Mutating a nanobody against a TIM barrel protein

The starting design is a nanobody modelled against a xylose isomerase-like TIM barrel domain-containing protein from a Clostridia bacterium. Structures and binding effects throughout are computed, not measured.

Target: MSYEDQRKSVIDTLSEASKIVENAGITLILEPLNSLVNIAHKGHKGCFLNSAREGAKIIREINHKSIQLLFDIYHMQIMEGNVLSTIENNIDIISHIEGAGVPGRHELWMGELNYSNIIKRINELGYKEYFGLEYLPTVDSEKSLEMTKELLSC

Starting nanobody: QVQLQESGGGLVQAGGSLRLSCAAAGRTSDLAVMGWFRQAPGKEREFVGTMDLIDGDTYYADSVKGRFIISRDNAKNTVYLQMNSLKPEDTAVYYCAALELRIRGGGVKVYWGQGTQVTVSS

Predicted complex (target, then binder):
Amino acid sequence: MSYEDQRKSVIDTLSEASKIVENAGITLILEPLNSLVNIAHKGHKGCFLNSAREGAKIIREINHKSIQLLFDIYHMQIMEGNVLSTIENNIDIISHIEGAGVPGRHELWMGELNYSNIIKRINELGYKEYFGLEYLPTVDSEKSLEMTKELLSC
Amino acid sequence: QVQLQESGGGLVQAGGSLRLSCAAAGRTSDLAVMGWFRQAPGKEREFVGTMDLIDGDTYYADSVKGRFIISRDNAKNTVYLQMNSLKPEDTAVYYCAALELRIRGGGVKVYWGQGTQVTVSS
């Protein structure tokens, strides 16, 4: 399938799905994924939607309140970078943000991203929705989560 | 990889009742919504009702509210549509639909059954 055919198919199917949920007040969350990391649980080689820029265009083209963006910082740092600017420019359609360290998909303090600063900026933008963690702990899971909660409190 | 199978359709007299079933098979753990739609001859498919599979809340079209009840089994693999006080206007093919809320990588997963005929005679 060509890119345009896949794009049209996604838009048509999302529009169909929005009709299923619109009467229930339920929101569909579209998550672009990285297609560069070829390791299970860390990347999604061959996935169609691998760009928040393209995901945002699709959501705005459909223009339906039941379709929102899940901005996964781990995936979009790998594919696009420019994480804070992208969040700021699309805050109106972001209903879910997820994070993990890059590289490796470990704890937020691991790798190249300054999550203390990222979280501070997200809060300054008035973001009050969900911030999720999908990561591979490097220490005991309970201890890893406690340390993560301390970082998120800064 | 979810398959939906409707059953329980048939012929019933006006004022009667009928219960439809939708059994979900396959990888059902990520389903978040199941619902019912219907299509009468020469008309577009219309919403009947949905159930949020996480909290069990149900939502109905105005035309069926108070007459139709959506419920599920304990395993949450089967959703039912109890149709009471049936009218000739309820005659249609009834379709079950299911979907996941989180759409990873643009892989939109909307599942439809094949439909079951409900005919309400006057």

Numbering is sequential along each chain, not by an antibody scheme. The binder's CDR3 runs along a target strand, with Leu101, Ile103 and Gly105 making backbone hydrogen bonds to target Ile29, Glu31 and Leu49. Binder Arg102 and Arg104 meet a cluster of glutamates, while Phe37, Phe47, Leu99 and Trp112 rest against a helix. Each step mutates the reference, the best design so far.

Problem: True or false: I103K with G105Y is predicted to cost the binder some binding.

Solution: True, a great deal. Binder Ile103 lies against target Leu28 and Leu30, and Gly105 bonds to the backbone of Glu31 and Leu49. The variant has no reliable pose. A charge among leucines or a crowding ring could be responsible.

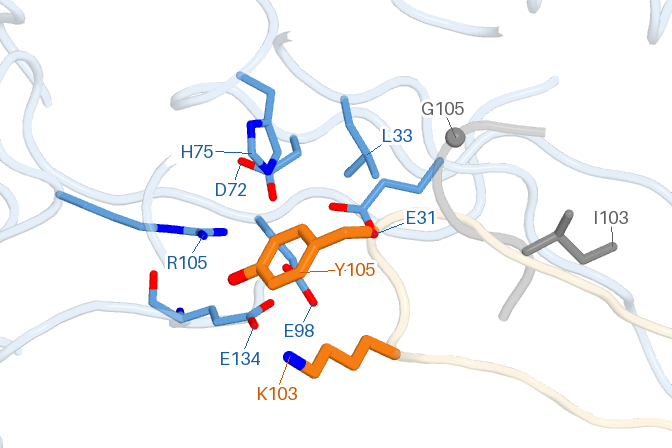
G105Y and I103K overlaid on the reference pose near target Glu31, Leu33 and Glu134, with old side chains gray, new ones orange and target residues blue. The close-ups each come from a single predicted structure, whose polar contacts are dashed; the text counts only contacts that most of the models share.

Problem: I'm considering ordering D52I with L101F. Is its predicted binding better or worse than the reference's?

Solution: Worse. Both positions still touch target Ile26, and Phe101 keeps the backbone bond to Ile29, so the contacts leave the drop unexplained.

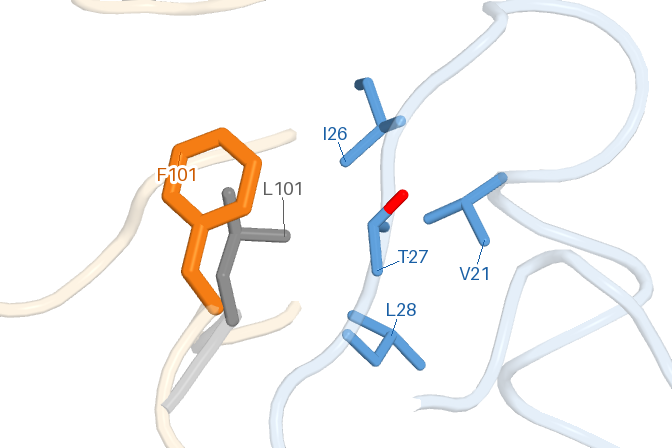
L101F beside target Val21, Ile26 and Leu28.

Problem: Are Y59D, I103V and R104M together expected to increase affinity?

Solution: No, a large decrease is expected, and the pose becomes uncertain. Methionine cannot replace binder Arg104's salt bridges to target Glu31 and Glu134. However, aspartate also replaces the ring resting on target Ala24, and valine shortens a hydrophobic contact, so the blame cannot be assigned.

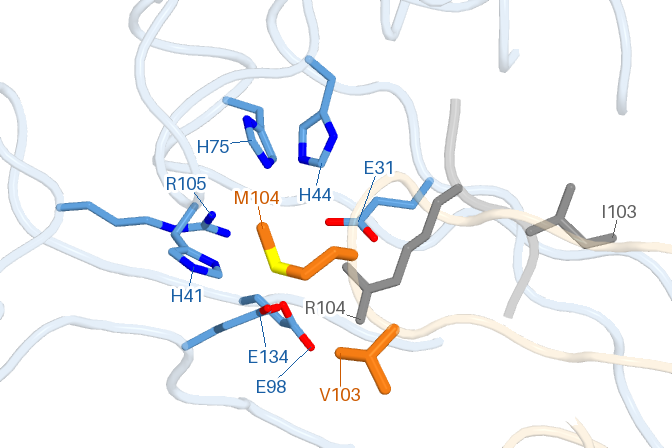
I103V and R104M overlaid on the reference pose near target Glu31 and Glu134.

Problem: Does I54R represent a predicted improvement in binding?

Solution: Yes, and it becomes the reference. In CDR2, Ile54 has no lasting target contact, and Arg54 only grazes target Ile26. Arginine may suit an exposed position better, but so faint a contact explains little.

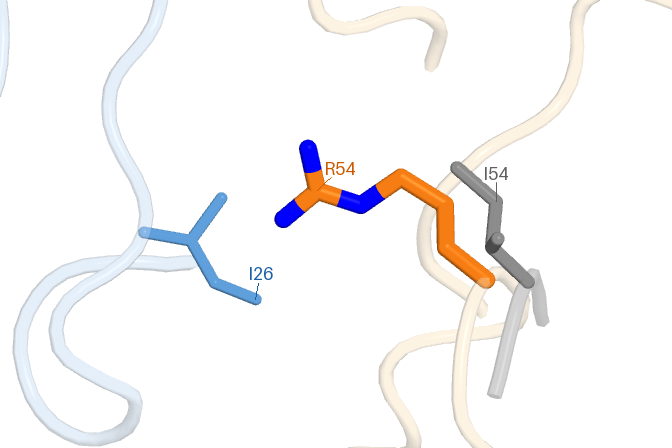
I54R near target Ile26.

Problem: Should I expect R54F with A97G to leave binding intact, or change it?

Solution: Expect a change, much for the worse. The light touches of binder Arg54 on target Ile26 and Ala97 on Ile20 vanish, and binder Val33 leaves target Val21. These losses seem small for the effect; glycine might also loosen the base of CDR3.

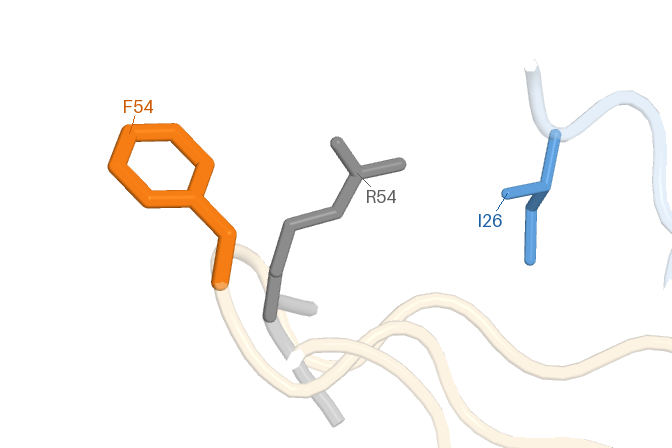
R54F near target Ile26.

Problem: Would R104N with G105M be predicted to disrupt binding?

Solution: Yes, severely, with no dependable pose remaining. Asparagine lacks the charge that pairs binder Arg104 with target Glu31 and Glu134, and methionine adds bulk where Gly105 approaches the target backbone. Either could be the cause.

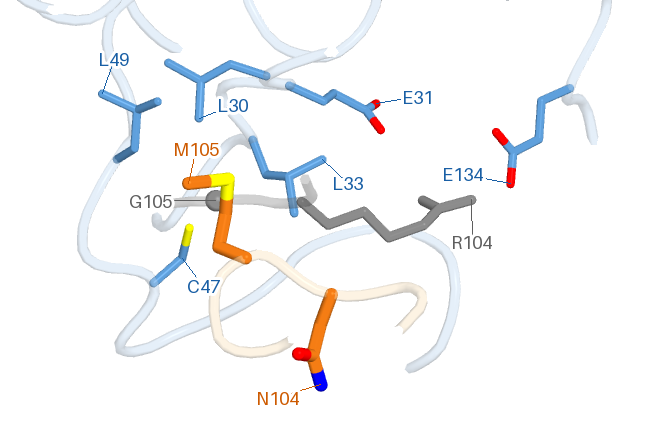
G105M and R104N near target Glu31, Leu49 and Glu134.

Problem: True or false: R102S is predicted to cost the binder some binding.

Solution: True, and the loss is large. Binder Arg102 lies along target Ile29 and Leu70 and forms salt bridges with Glu31, Glu98 and Glu134. Serine, short and neutral, holds none of these, and binder Val33 and Leu99 also lose hydrophobic contacts.

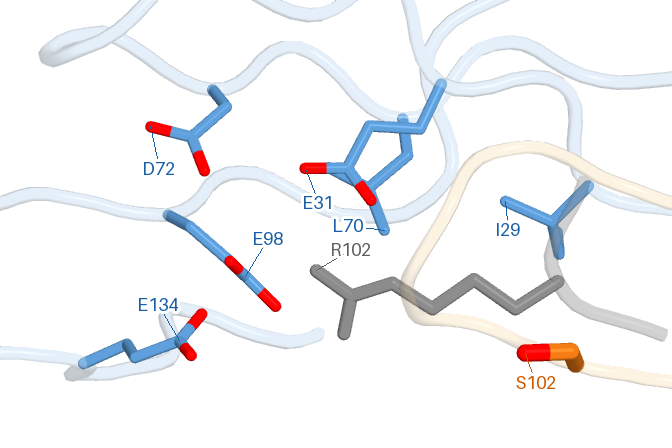
R102S among target Ile29, Glu31, Glu98 and Glu134.

Problem: I'm considering ordering G105D. Is its predicted binding better or worse than the reference's?

Solution: Much worse, despite new contacts. Asp105 keeps the backbone bond to target Glu31, touches Cys47 and Phe48, and hydrogen-bonds to the backbone of Phe48 and Leu49. The backbone-to-backbone bond with Leu49 disappears, however. This turn probably needs glycine's flexibility, and a negative charge near Glu31 may hurt too.

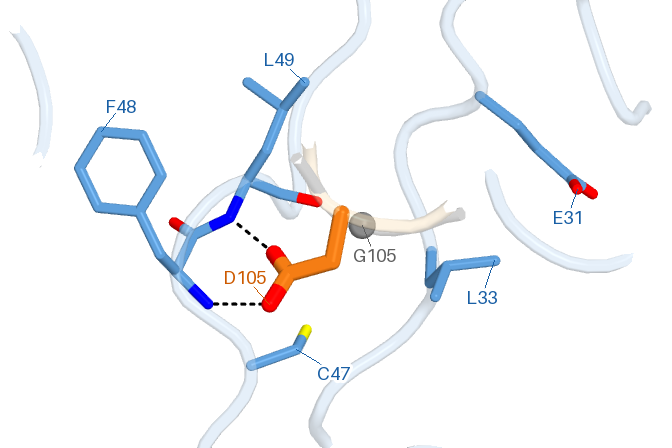
G105D beside target Glu31, Cys47, Phe48 and Leu49.

Problem: Are L31I and T50V together expected to increase affinity?

Solution: Yes, an increase is expected, and both join the reference. Binder position 31, in CDR1, stays clear of the target. Thr50 sits against target Ile20, whereas Val50 only brushes Ile20 and Ala24. Removing a hydroxyl beside a nonpolar helix face may help, though neither mutation is tested alone.

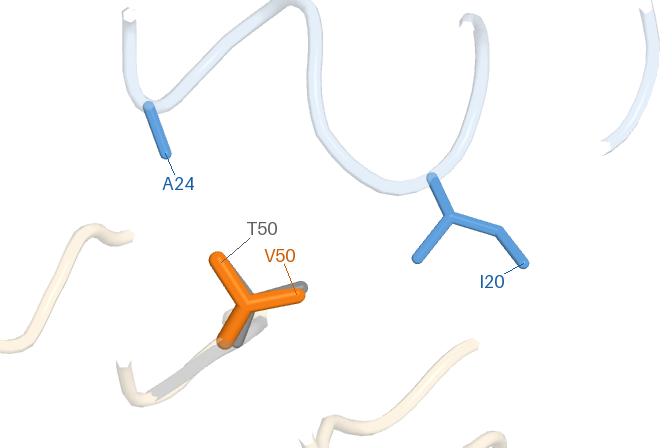
T50V near target Ile20 and Ala24.

Problem: Does G107T represent a predicted improvement in binding?

Solution: No, it comes out about level, and the reference stays. Neither residue at this CDR3 position engages the target, which may explain the tolerance. Binder Ile103 gains a contact with target Leu14, without evident benefit.

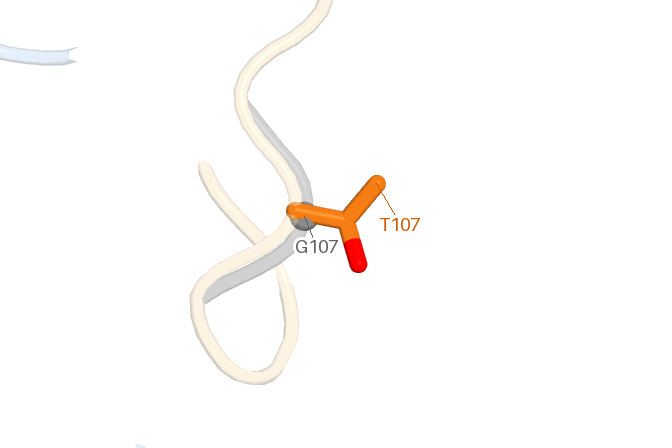
G107T, with no target residue close enough to draw.

Problem: Should I expect D52Y, L101A and R104S together to leave binding intact, or change it?

Solution: Expect a sharp change for the worse. Tyr52 still meets target Ile26, but Ala101 falls short of it, keeping only the backbone bond to Ile29. Ser104 trades two salt bridges for a hydrogen bond to target Glu31 and contact with Leu33. Binder Leu99 and Trp112 also lose some hold on the helix.

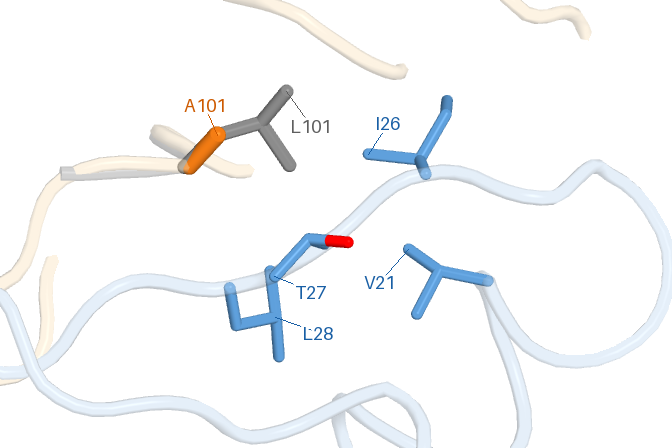
L101A near target Val21, Ile26 and Leu28.

Problem: Would R102N with I103V be predicted to disrupt binding?

Solution: No, it looks undisturbed, and the reference stays. Asn102 replaces three salt bridges with a hydrogen bond to target Glu31. Val103 keeps both backbone bonds and touches target Leu14 and Leu30. Arginine is therefore not indispensable at 102. Asparagine may succeed where serine does not by reaching Glu31, or valine may compensate.

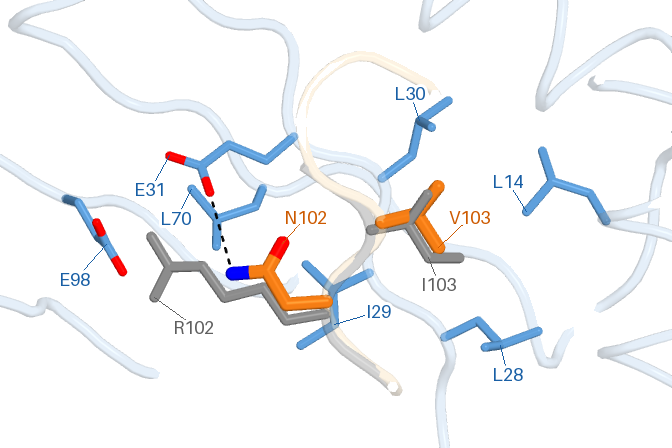
I103V and R102N near target Leu14, Leu30 and Glu31.

Problem: True or false: V33L, I103M and R104K together are predicted to cost the binder some binding.

Solution: True, by a wide margin. Binder Leu33 retains target Val21 and Ile26, and Met103 keeps its backbone bonds but exchanges target Leu28 for Ile29. Lys104, though positive, loses both salt bridges and merely skims Glu31 and Leu33. Arginine's longer, forked side chain may matter, but this step does not isolate it.

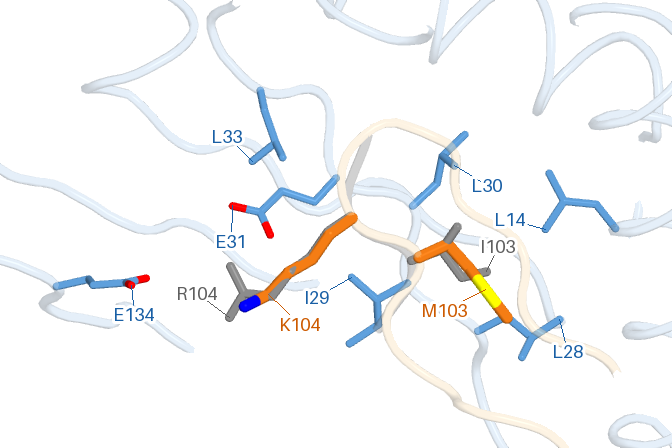
I103M and R104K near target Leu28, Leu30, Glu31 and Glu134.

Problem: I'm considering ordering D55N with L99P and G107T. Is its predicted binding better or worse than the reference's?

Solution: Better, and all three are carried forward. Asn55 and Thr107 stay off the target. Pro99 keeps target Ala17 and Ile20 and exchanges Val21 for Leu28, while binder Ala97 settles against Ile20. Proline may stiffen CDR3 in a suitable shape. G107T alone is neutral, which points toward the other two mutations without separating them.

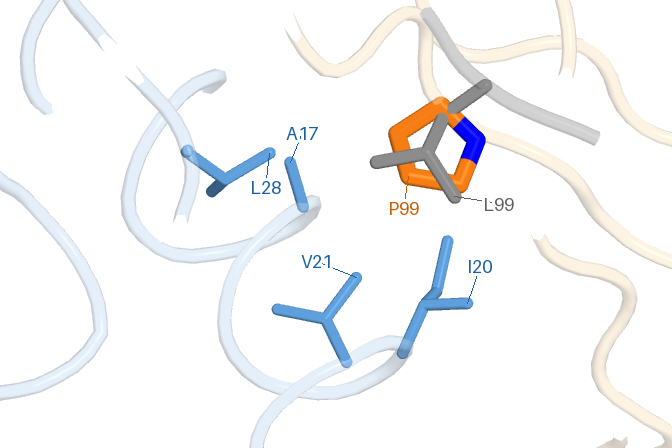
L99P among target Ala17, Ile20, Val21 and Leu28.

Problem: Are R102N, I103V and G105Y together expected to increase affinity?

Solution: No, a large decrease is expected. The pose shifts: Asn102 disengages, Val103 retains only target Leu14, and the backbone bonds from 103 and 105 disappear. Tyr105 instead meets target His44 and Cys47. The first two mutations are tolerated on an earlier reference, so tyrosine is the likeliest cause.

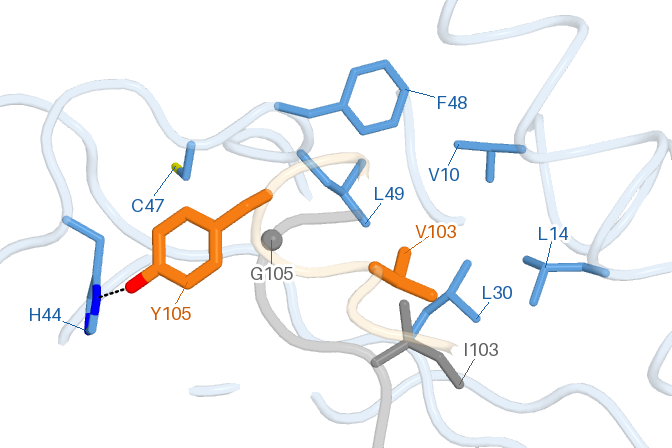
I103V and G105Y near target Leu14, His44 and Cys47.

Problem: Does G35L with L101M represent a predicted improvement in binding?

Solution: No, a regression. Binder Leu35 only skims target Ile20 and Ala24. Met101 keeps the backbone bond to Ile29 but loses Ile26, as does binder Asp52. Weaker packing around target Ile26 may outweigh the contacts gained elsewhere.

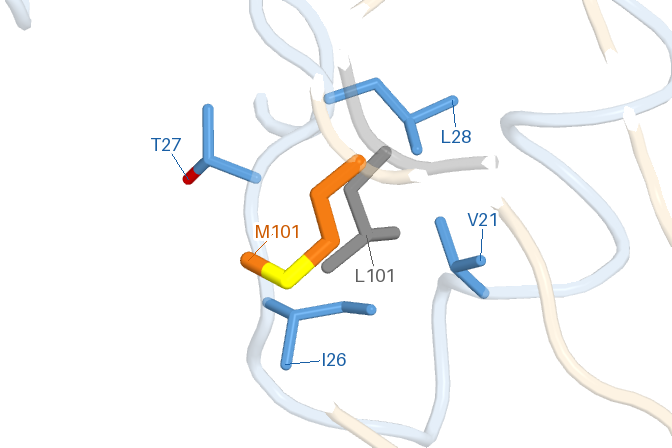
L101M near target Val21, Ile26 and Leu28.

The best design carries L31I, T50V, I54R, D55N, L99P and G107T. Its modelled interface is confident, and it is predicted to bind far better than the start.

Final nanobody: QVQLQESGGGLVQAGGSLRLSCAAAGRTSDIAVMGWFRQAPGKEREFVGVMDLRNGDTYYADSVKGRFIISRDNAKNTVYLQMNSLKPEDTAVYYCAAPELRIRGGTVKVYWGQGTQVTVSS

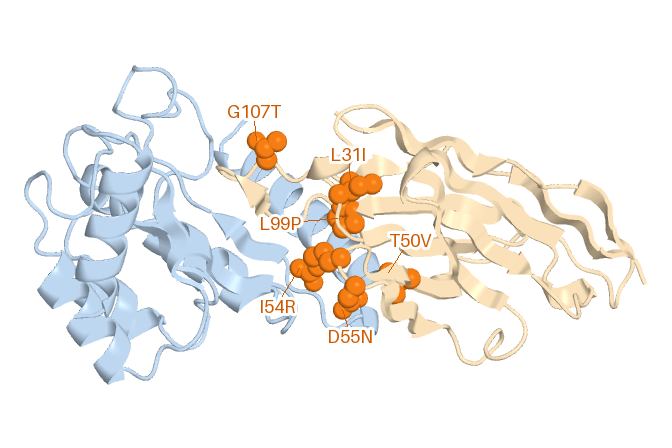
The final complex, with the target pale blue, the binder pale orange and side chains that differ from the start as orange spheres.

The predictions favor a CDR3 whose backbone pairs with target Ile29, Glu31 and Leu49. Along it, they favor binder Leu101 against target Ile26, a branched hydrophobic residue at 103 against Leu30, and glycine at 105. Arginines at 102 and 104 suit the target's glutamates, although Asn102 is tolerated alongside Val103. The target helix around Ala17 and Ile20 is best met by compact nonpolar residues such as binder Val50, Ala97 and Pro99, and arginine is preferred to isoleucine at 54.

The predictions argue against serine at 102 and added side chains at 105. Every variant replacing Leu101 or Arg104 also fares worse, though always with other mutations present. Predicted gains come from changes around the stretch from 101 to 105 that leave it intact.